User: How does a nanobody grip a surface where greasy side chains, charged ones and strand backbone lie side by side? That is the problem posed by this archaeal DUF3303 domain-containing protein.

Target: MLVMQAVKHPADLCPAYNEKYRAMTVEWYEKIEQLASKHGVKFLGSYSDHMAHIVFALYDTPSMDSLLKMFAEPEMSAPLAFCKGRVFPVYDHKTTLSMIKK

Starting nanobody: QVQLQESGGGVVGPGGSLRLACAFSGRTRGIKIIAWFRQTPGEERDFVAAIFLKSGFESYGDFVEGRFTITRDNAKNTVNLQMNFLKPEDTADYYCAAVVGESNGKPPIYWGQGTQVTVSS

Co-folded model of the target and the binder:
Amino acid sequence: MLVMQAVKHPADLCPAYNEKYRAMTVEWYEKIEQLASKHGVKFLGSYSDHMAHIVFALYDTPSMDSLLKMFAEPEMSAPLAFCKGRVFPVYDHKTTLSMIKK
Amino acid sequence: QVQLQESGGGVVGPGGSLRLACAFSGRTRGIKIIAWFRQTPGEERDFVAAIFLKSGFESYGDFVEGRFTITRDNAKNTVNLQMNFLKPEDTADYYCAAVVGESNGKPPIYWGQGTQVTVSS
């Protein structure tokens, strides 16, 4: 199942300007594929809206409990302490098209 | 190691409300996430909601549609699920889960025994 993570960091804790938050963010990016794979989760990509200070991350997970286990890893949970956001299911365009044509 | 006790299930009419509680005890220091799942007989568990205990970060399943709210009571080691505008489709066993962020390879998730929610027609 496809799941989107949307994370908004405070402007004063942006990794572009804050060295401590930058270090946590770098570790997140460097570890995400390995830690996702450890839990059977596929990391599909991360996409940043720099103007809004929002990062989107897309996952393909066998289940929500697998994904939550991955999020609980120390390197994944540490930067979230500074952030607001949501984790929510998403659908690719082929799935959405199939649903609406019925 | 981690023990979960659900409460607050019951029978309610369509459009009604229930408040579920998940009390967690034992070795709770490592708990990162408390989540709710639900299950109907013969189906896989559906994700309902999660709260990240340190940040307060919340997540909801699609079918929730803004009707449920997950909250933490820090004083009582309790996470609550406020369920409003209940529909017959919400009838299920509701399970609490604790996700533990240990790096030593131990099982990272613990389940409660469940509490039944019935939305009568």
């Amino acid at each position: 199942m496809l799941v989107m993570q949307a994370v908004k960091h405070p402007a004063d804790l942006c990794p572009a300007y804050n060295e401590k938050y930058r270090a946590m963010t770098v570790e997140w990016y460097e570890k995400i594929e390995q830690l996702a794979s450890k839990h059977g989760v596929k990391f599909l990509g991360s996409y940043s809206d720099h103007m809004a200070h929002i990062v989107f991350a897309l996952y393909d997970t066998p289940s929500m409990d697998s994904l939550l286990k991955m999020f609980a890893e120390p390197e994944m949970s540490a930067p979230l302490a500074f952030c607001k956001g949501r984790v929510f299911p998403v659908y690719d365009h082929k799935t959405t098209l199939s649903m609406i044509k019925k | 190691q981690v023990q979960l006790q659900e409460s607050g299930g019951g029978v309610v009419g369509p459009g009604g409300s229930l408040r579920l509680a998940c009390a967690f005890s034992g070795r709770t220091r490592g708990i990162k996430i408390i989540a709710w799942f639900r299950q109907t007989p013969g189906e896989e568990r559906d994700f309902v909601a999660a709260i990240f205990l340190k940040s307060g970060f919340e997540s909801y399943g699609d079918f929730v549609e803004g009707r449920f709210t997950i909250t933490r009571d820090n004083a009582k080691n309790t996470v609550n699920l406020q369920m409003n505008f209940l529909k017959p489709e919400d009838t299920a066993d509701y399970y609490c889960a604790a996700v533990v962020g240990e790096s030593n390879g131990k099982p990272p998730i613990y389940w409660g025994q469940g509490t039944q929610v019935t939305v009568s027609s």

Reply: It has to cover nonpolar patches while leaving polar groups with partners or water. All structures here are modelled, and every verdict on binding is computed rather than measured. Numbering runs sequentially along each chain, without an antibody scheme. Swaps are always in the nanobody, and the residues they touch are the target's. Each mutant is compared with the reference, the best design so far.

User: Take S55->T/V99->I. In CDR2, S55 grazes target L80 and A81; in CDR3, V99 rests against L68, K69 and A72.

Reply: Predicted affinity falls, so the start remains the reference. T55 leans more fully on L80 and A81, but I99 loses A72. The longer side chain may fit this helix less well, though either swap could be responsible.

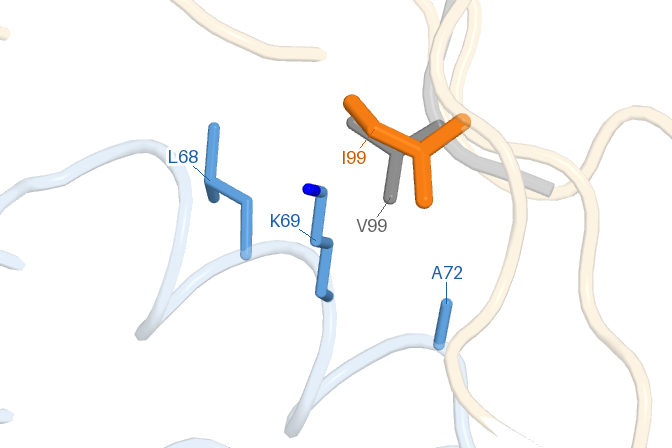
V99->I beside target L68, K69 and A72, with the old side chain gray, the new one orange and target residues blue. Dashes in these pictures mark polar contacts in a single prediction; the description keeps to bonds found in a majority of the models.

User: What about S55->A/F57->I? F57, also in CDR2, lies against target V7, C83, K84 and G85.

Reply: This mutant is predicted to bind far more tightly and becomes the reference. A55 touches A81, while I57 keeps K84 and G85 and adds L80 and R86. A branched aliphatic chain may suit this strand better than a flat ring, but the swaps share the credit.

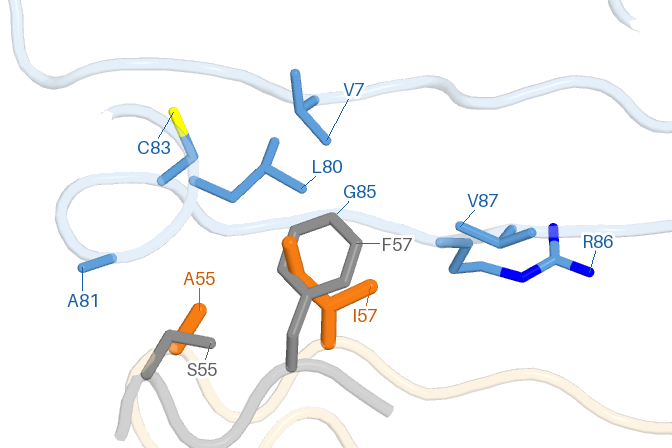
F57->I and S55->A near target L80, A81, G85 and R86.

User: And P107->I? This CDR3 proline meets target H39, A72 and E73.

Reply: Predicted affinity rises, and the swap is carried forward. I107 keeps those partners and adds K69, probably by covering the nonpolar stem of the lysine.

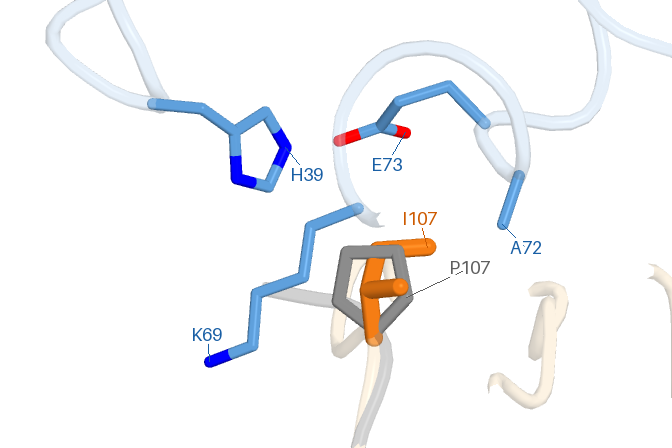
P107->I with target H39, K69, A72 and E73.

User: How does I57->V/I109->F fare? In the reference, I57 spans target V7, L80 and C83 through R86, and CDR3's I109 touches K69.

Reply: The calculation strongly disfavors it. F109 adds D65, but V57 retains only G85 and R86. Valine may be too short to fill the space, although the new ring could also contribute.

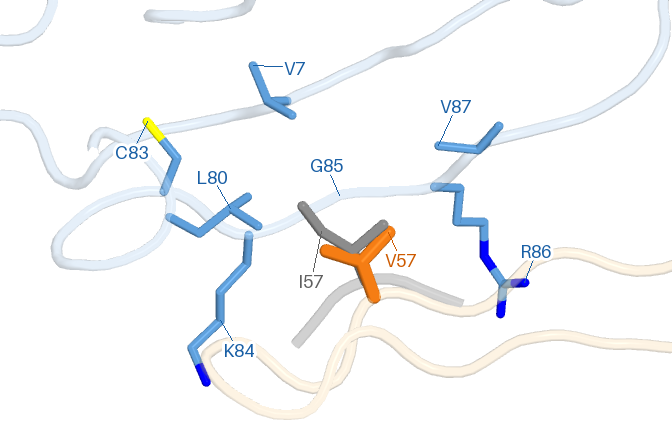
I57->V near target V7, L80, G85 and R86.

User: Consider G56->D. This CDR2 glycine hydrogen-bonds, backbone to backbone, with target C83 and G85.

Reply: Predicted affinity is essentially unchanged, and the reference stays. D56 preserves those bonds and touches K84, which I57 releases, so the new contact may simply replace an old one.

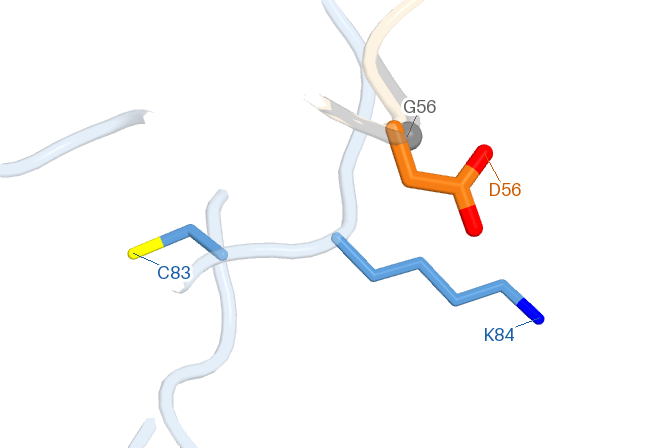
G56->D beside target C83 and K84.

User: What if that backbone-bonded glycine becomes aromatic, with G56->Y?

Reply: The mutant is about as likely to bind, by the model, and is not kept. Y56 also holds the backbone bonds and takes K84 from I57. Such different side chains behaving alike suggests that the main chain matters most here.

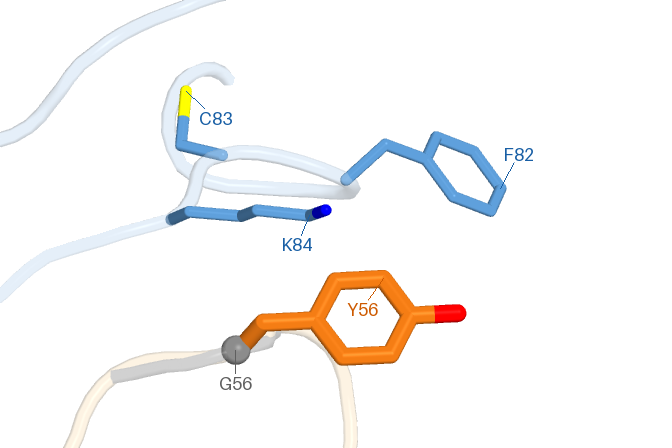
G56->Y beside target F82, C83 and K84.

User: Next is I107->A, where the isoleucine covers target H39, K69, A72 and E73.

Reply: It is predicted to bind more weakly. A107 only brushes K69, so a methyl group seems too small to cover this patch.

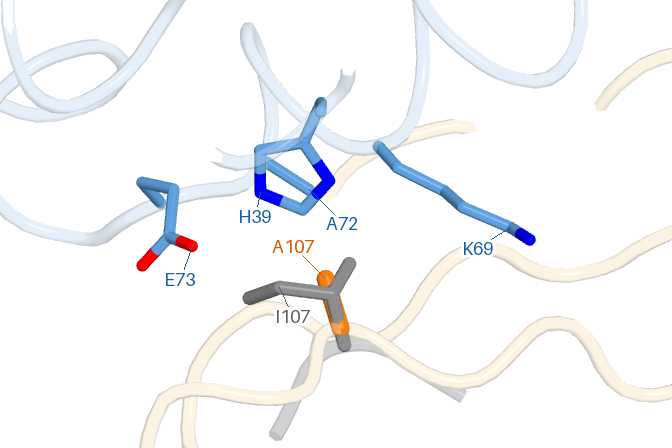
I107->A with target H39, K69, A72 and E73.

User: What of A55->Y/E58->L/I107->Q? A55 touches target A81, CDR2's E58 makes backbone hydrogen bonds with G85 and V87, and I107 covers the patch around A72.

Reply: The calculation disfavors the combination. Y55 meets S77 and L80, and Q107 hydrogen-bonds to H39 and E73. L58 touches L68, F71 and V87 but gives up its backbone bonds, while I57 loses K84, G85 and R86. Disturbed strand pairing may outweigh the gains.

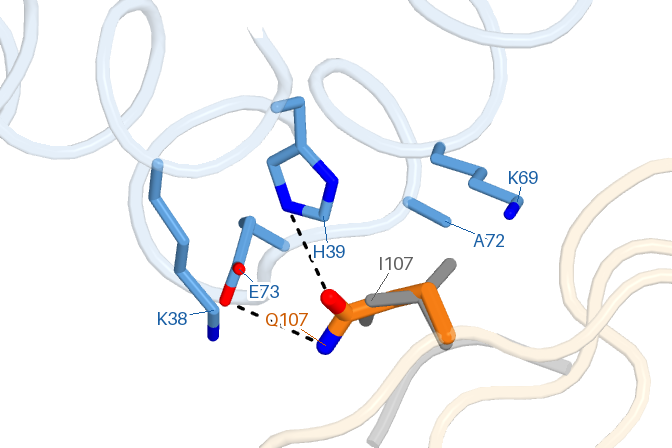
I107->Q near target H39, K69, A72 and E73.

User: Then F52->Y/A55->R/G56->L? In CDR2, F52 contacts target F71 and V87, A55 contacts A81, and G56 pairs with C83 and G85.

Reply: Predicted affinity falls sharply. Y52 trades V87 for L80, and R55 hydrogen-bonds to the L80 backbone. L56 has no lasting contact, and nanobody E58 and S59 lose their bonds to V87. The pairing appears to come apart, though no single swap can be blamed.

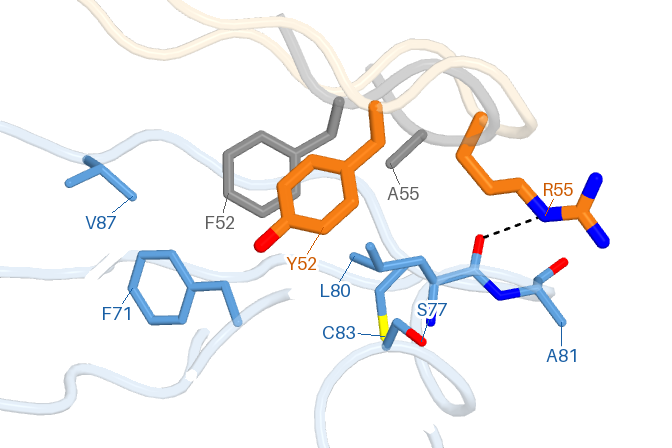
A55->R and F52->Y near target F71, L80, A81 and V87.

User: How about I107->H, replacing the isoleucine that lies across target H39, K69, A72 and E73?

Reply: This mutant is much less likely to bind, by the model. H107 keeps K69 and hydrogen-bonds to E73 but loses H39 and A72. The polar ring probably fits poorly, and its bond does not appear to compensate.

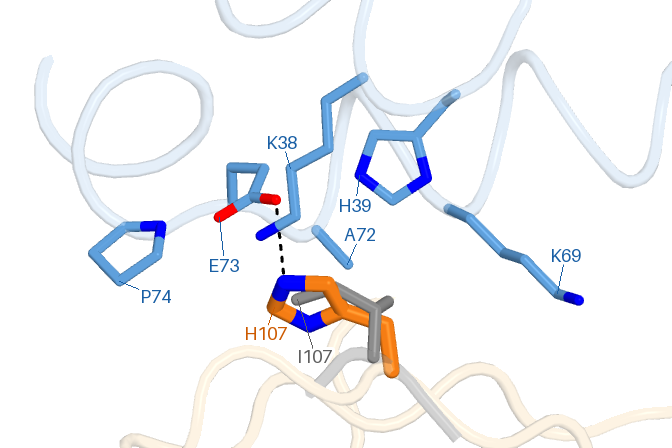
I107->H near target H39, K69, A72 and E73.

User: What happens with K32->Y/I57->G/G101->M? CDR1's K32 touches target A72, I57 sits among V7, L80 and the strand, and CDR3's G101 skims A72.

Reply: Binding is predicted to be far weaker. Y32 moves to S77 and M101 reaches E73, but G57 is left with a faint touch on G85, and nanobody E58 loses its backbone bond to V87. Emptying position 57 is a plausible cause, though it is not isolated.

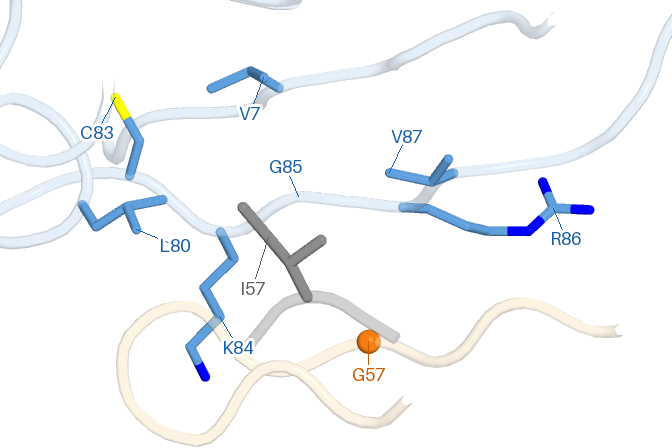
I57->G near target V7, L80, G85 and R86.

User: And I34->L/I57->F/I107->A? CDR1's I34 has no stable partner, I57 touches target V7, L80 and the strand, and I107 covers the A72 patch.

Reply: Again predicted affinity falls steeply. L34 makes no steady contact, A107 keeps only K69, and F57 gains V87 but loses V7, C83 and K84. The drop is larger than with I107->A alone, so the ring may add a penalty, as might L34.

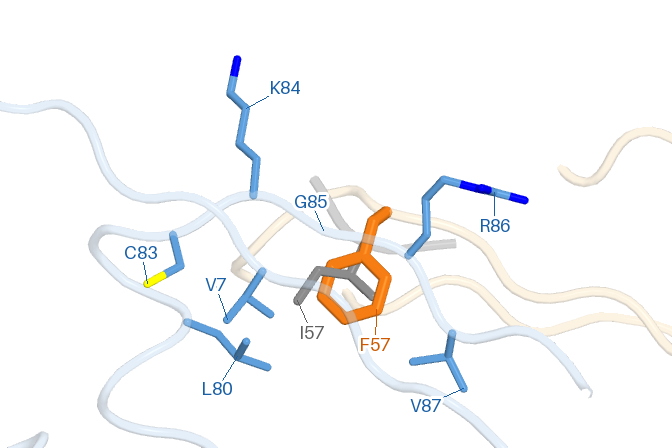
I57->F near target V7, L80, K84 and V87.

User: Take K54->F/G56->T/G101->L. CDR2's K54 touches target A81, G56 pairs with C83 and G85, and G101 skims A72.

Reply: The calculation favors this mutant, making it the reference. F54 spreads over S77, L80 and A81, T56 keeps the backbone bonds and touches K84, and L101 reaches P74, although I107 lets go of H39. Wider nonpolar coverage probably helps, but the individual shares are unknown.

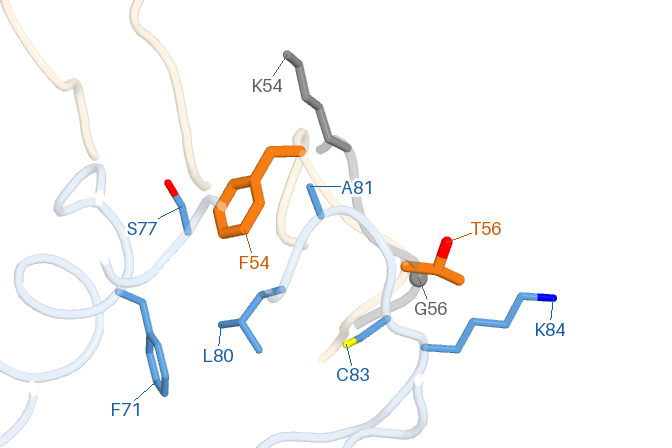
G56->T and K54->F near target S77, L80, A81 and K84.

User: What about I33->L/I57->Y? CDR1's I33 touches target L68, and I57 now contacts V7, L80, G85 and R86.

Reply: The result is far less likely to bind, by the model. L33 keeps L68. Y57 hydrogen-bonds to Q5 but loses V7, and nanobody F54 comes off L80 and A81. The bulky ring may displace its own loop, though L33 is not tested separately.

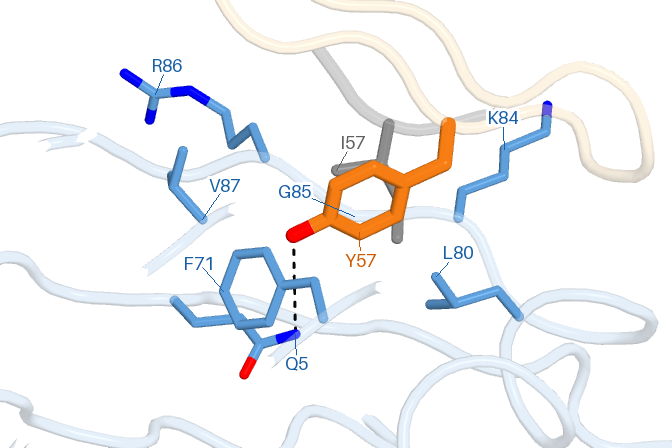
I57->Y near target Q5, L80, G85 and R86.

User: How does S59->E do? This CDR2 serine touches target V87 and hydrogen-bonds to its backbone.

Reply: Predicted affinity falls. E59 touches M64 and V87 without that hydrogen bond, and nanobody E58 loses its backbone bond to G85. A long, charged side chain seems a poor substitute for a small hydroxyl in these greasy surroundings.

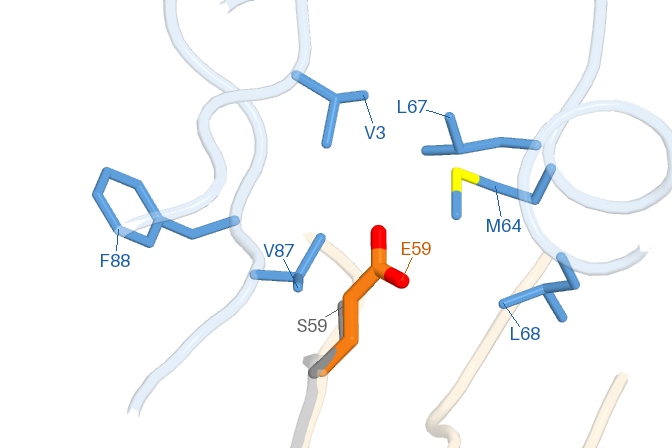
S59->E near target M64, L68 and V87.

User: Consider F54->V/V99->P. F54 covers target S77, L80 and A81, while V99 meets L68 and K69.

Reply: The pair is disfavored by the calculation. V54 makes a backbone bond to F82 but abandons the ring's contacts. P99 adds A72, yet nanobody A50 and F52 lose L68. Reduced packing from either swap could explain it.

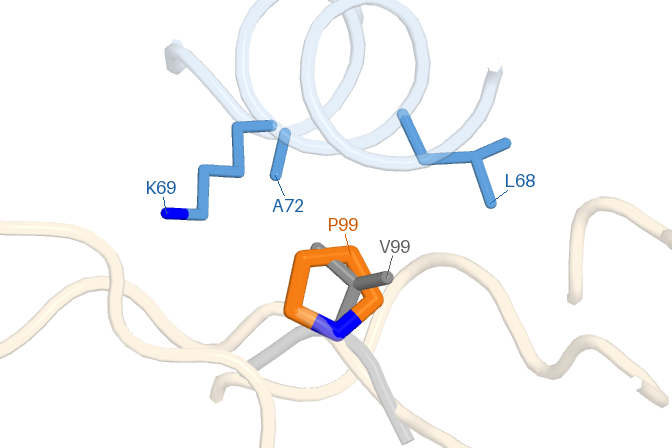
V99->P beside target L68, K69 and A72.

User: And F52->D, where the ring lies against target L68 and F71?

Reply: The mutant is predicted to bind much more weakly. D52 touches only L80, nanobody F54 loses S77 and A81, and T56 loses its bond to C83. Putting a carboxylate at this hydrophobic spot probably unsettles the surrounding loop.

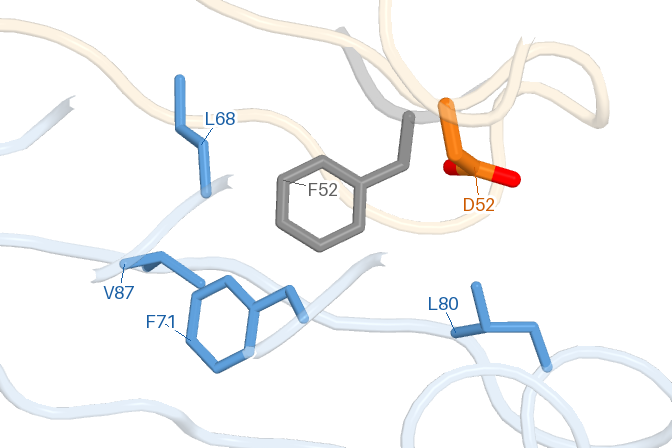
F52->D near target L68, F71 and L80.

User: What of E58->D/L101->Q/I107->R? E58 pairs with target G85 and V87, L101 touches P74, and I107 contacts K69, A72 and E73.

Reply: Predicted affinity falls, so the reference stands. D58 retains its backbone bonds, while Q101 only brushes A72 and P74. R107 forms a salt bridge with E73 and a hydrogen bond to the A72 backbone, but leaves K69. These polar gains may not repay the lost nonpolar contact.

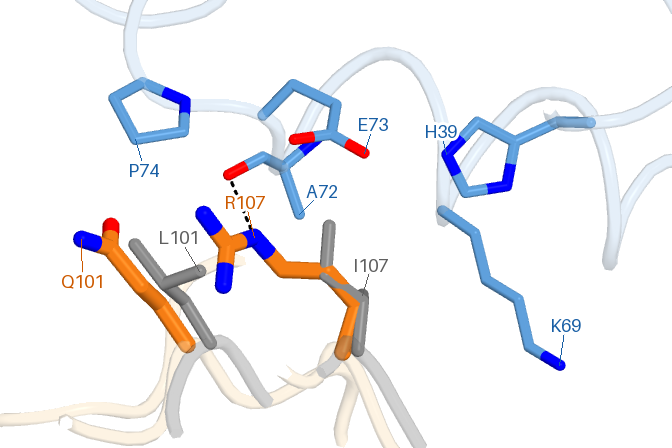
I107->R and L101->Q near target K69, A72, E73 and P74.

User: Which design comes out best, and what does this target want?

Reply: The best carries K54->F/S55->A/G56->T/F57->I/G101->L/P107->I and is predicted to bind far more tightly than the start, with a confidently modelled interface.

Final nanobody: QVQLQESGGGVVGPGGSLRLACAFSGRTRGIKIIAWFRQTPGEERDFVAAIFLFATIESYGDFVEGRFTITRDNAKNTVNLQMNFLKPEDTADYYCAAVVLESNGKIPIYWGQGTQVTVSS

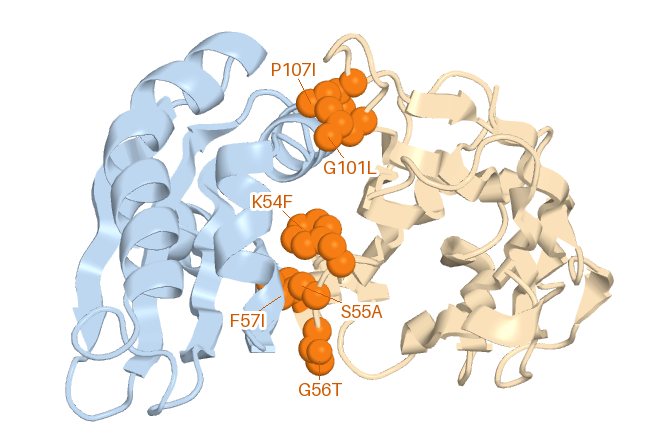
The whole final complex, with the target pale blue, the nanobody pale orange and side chains that differ from the start as orange spheres.

The predictions favor a CDR2 that pairs with the target's strand, with the backbones of nanobody positions 56 and 58 bonding to C83, G85 and V87, and serine at 59 bonding to V87. Position 56 accepts varied side chains provided that pairing survives.

Around it, they favor well-fitted nonpolar groups: phenylalanine at 52 against target L68 and F71, and isoleucine at 107 across K69, A72 and E73. Isoleucine at 57, against V7 and L80, is consistently preferred, though always changed alongside other positions. F54 over L80 and A81, V99 on L68 and L101 on P74 also rest on combined swaps. The nanobody's framework adds F47 on target M64 and a hydrogen bond from D62 to target Y91.

The calculations argue against acidic residues at 52 or 59, smaller or aromatic residues at 57, and small or polar ones at 107, even when a new hydrogen bond or salt bridge forms.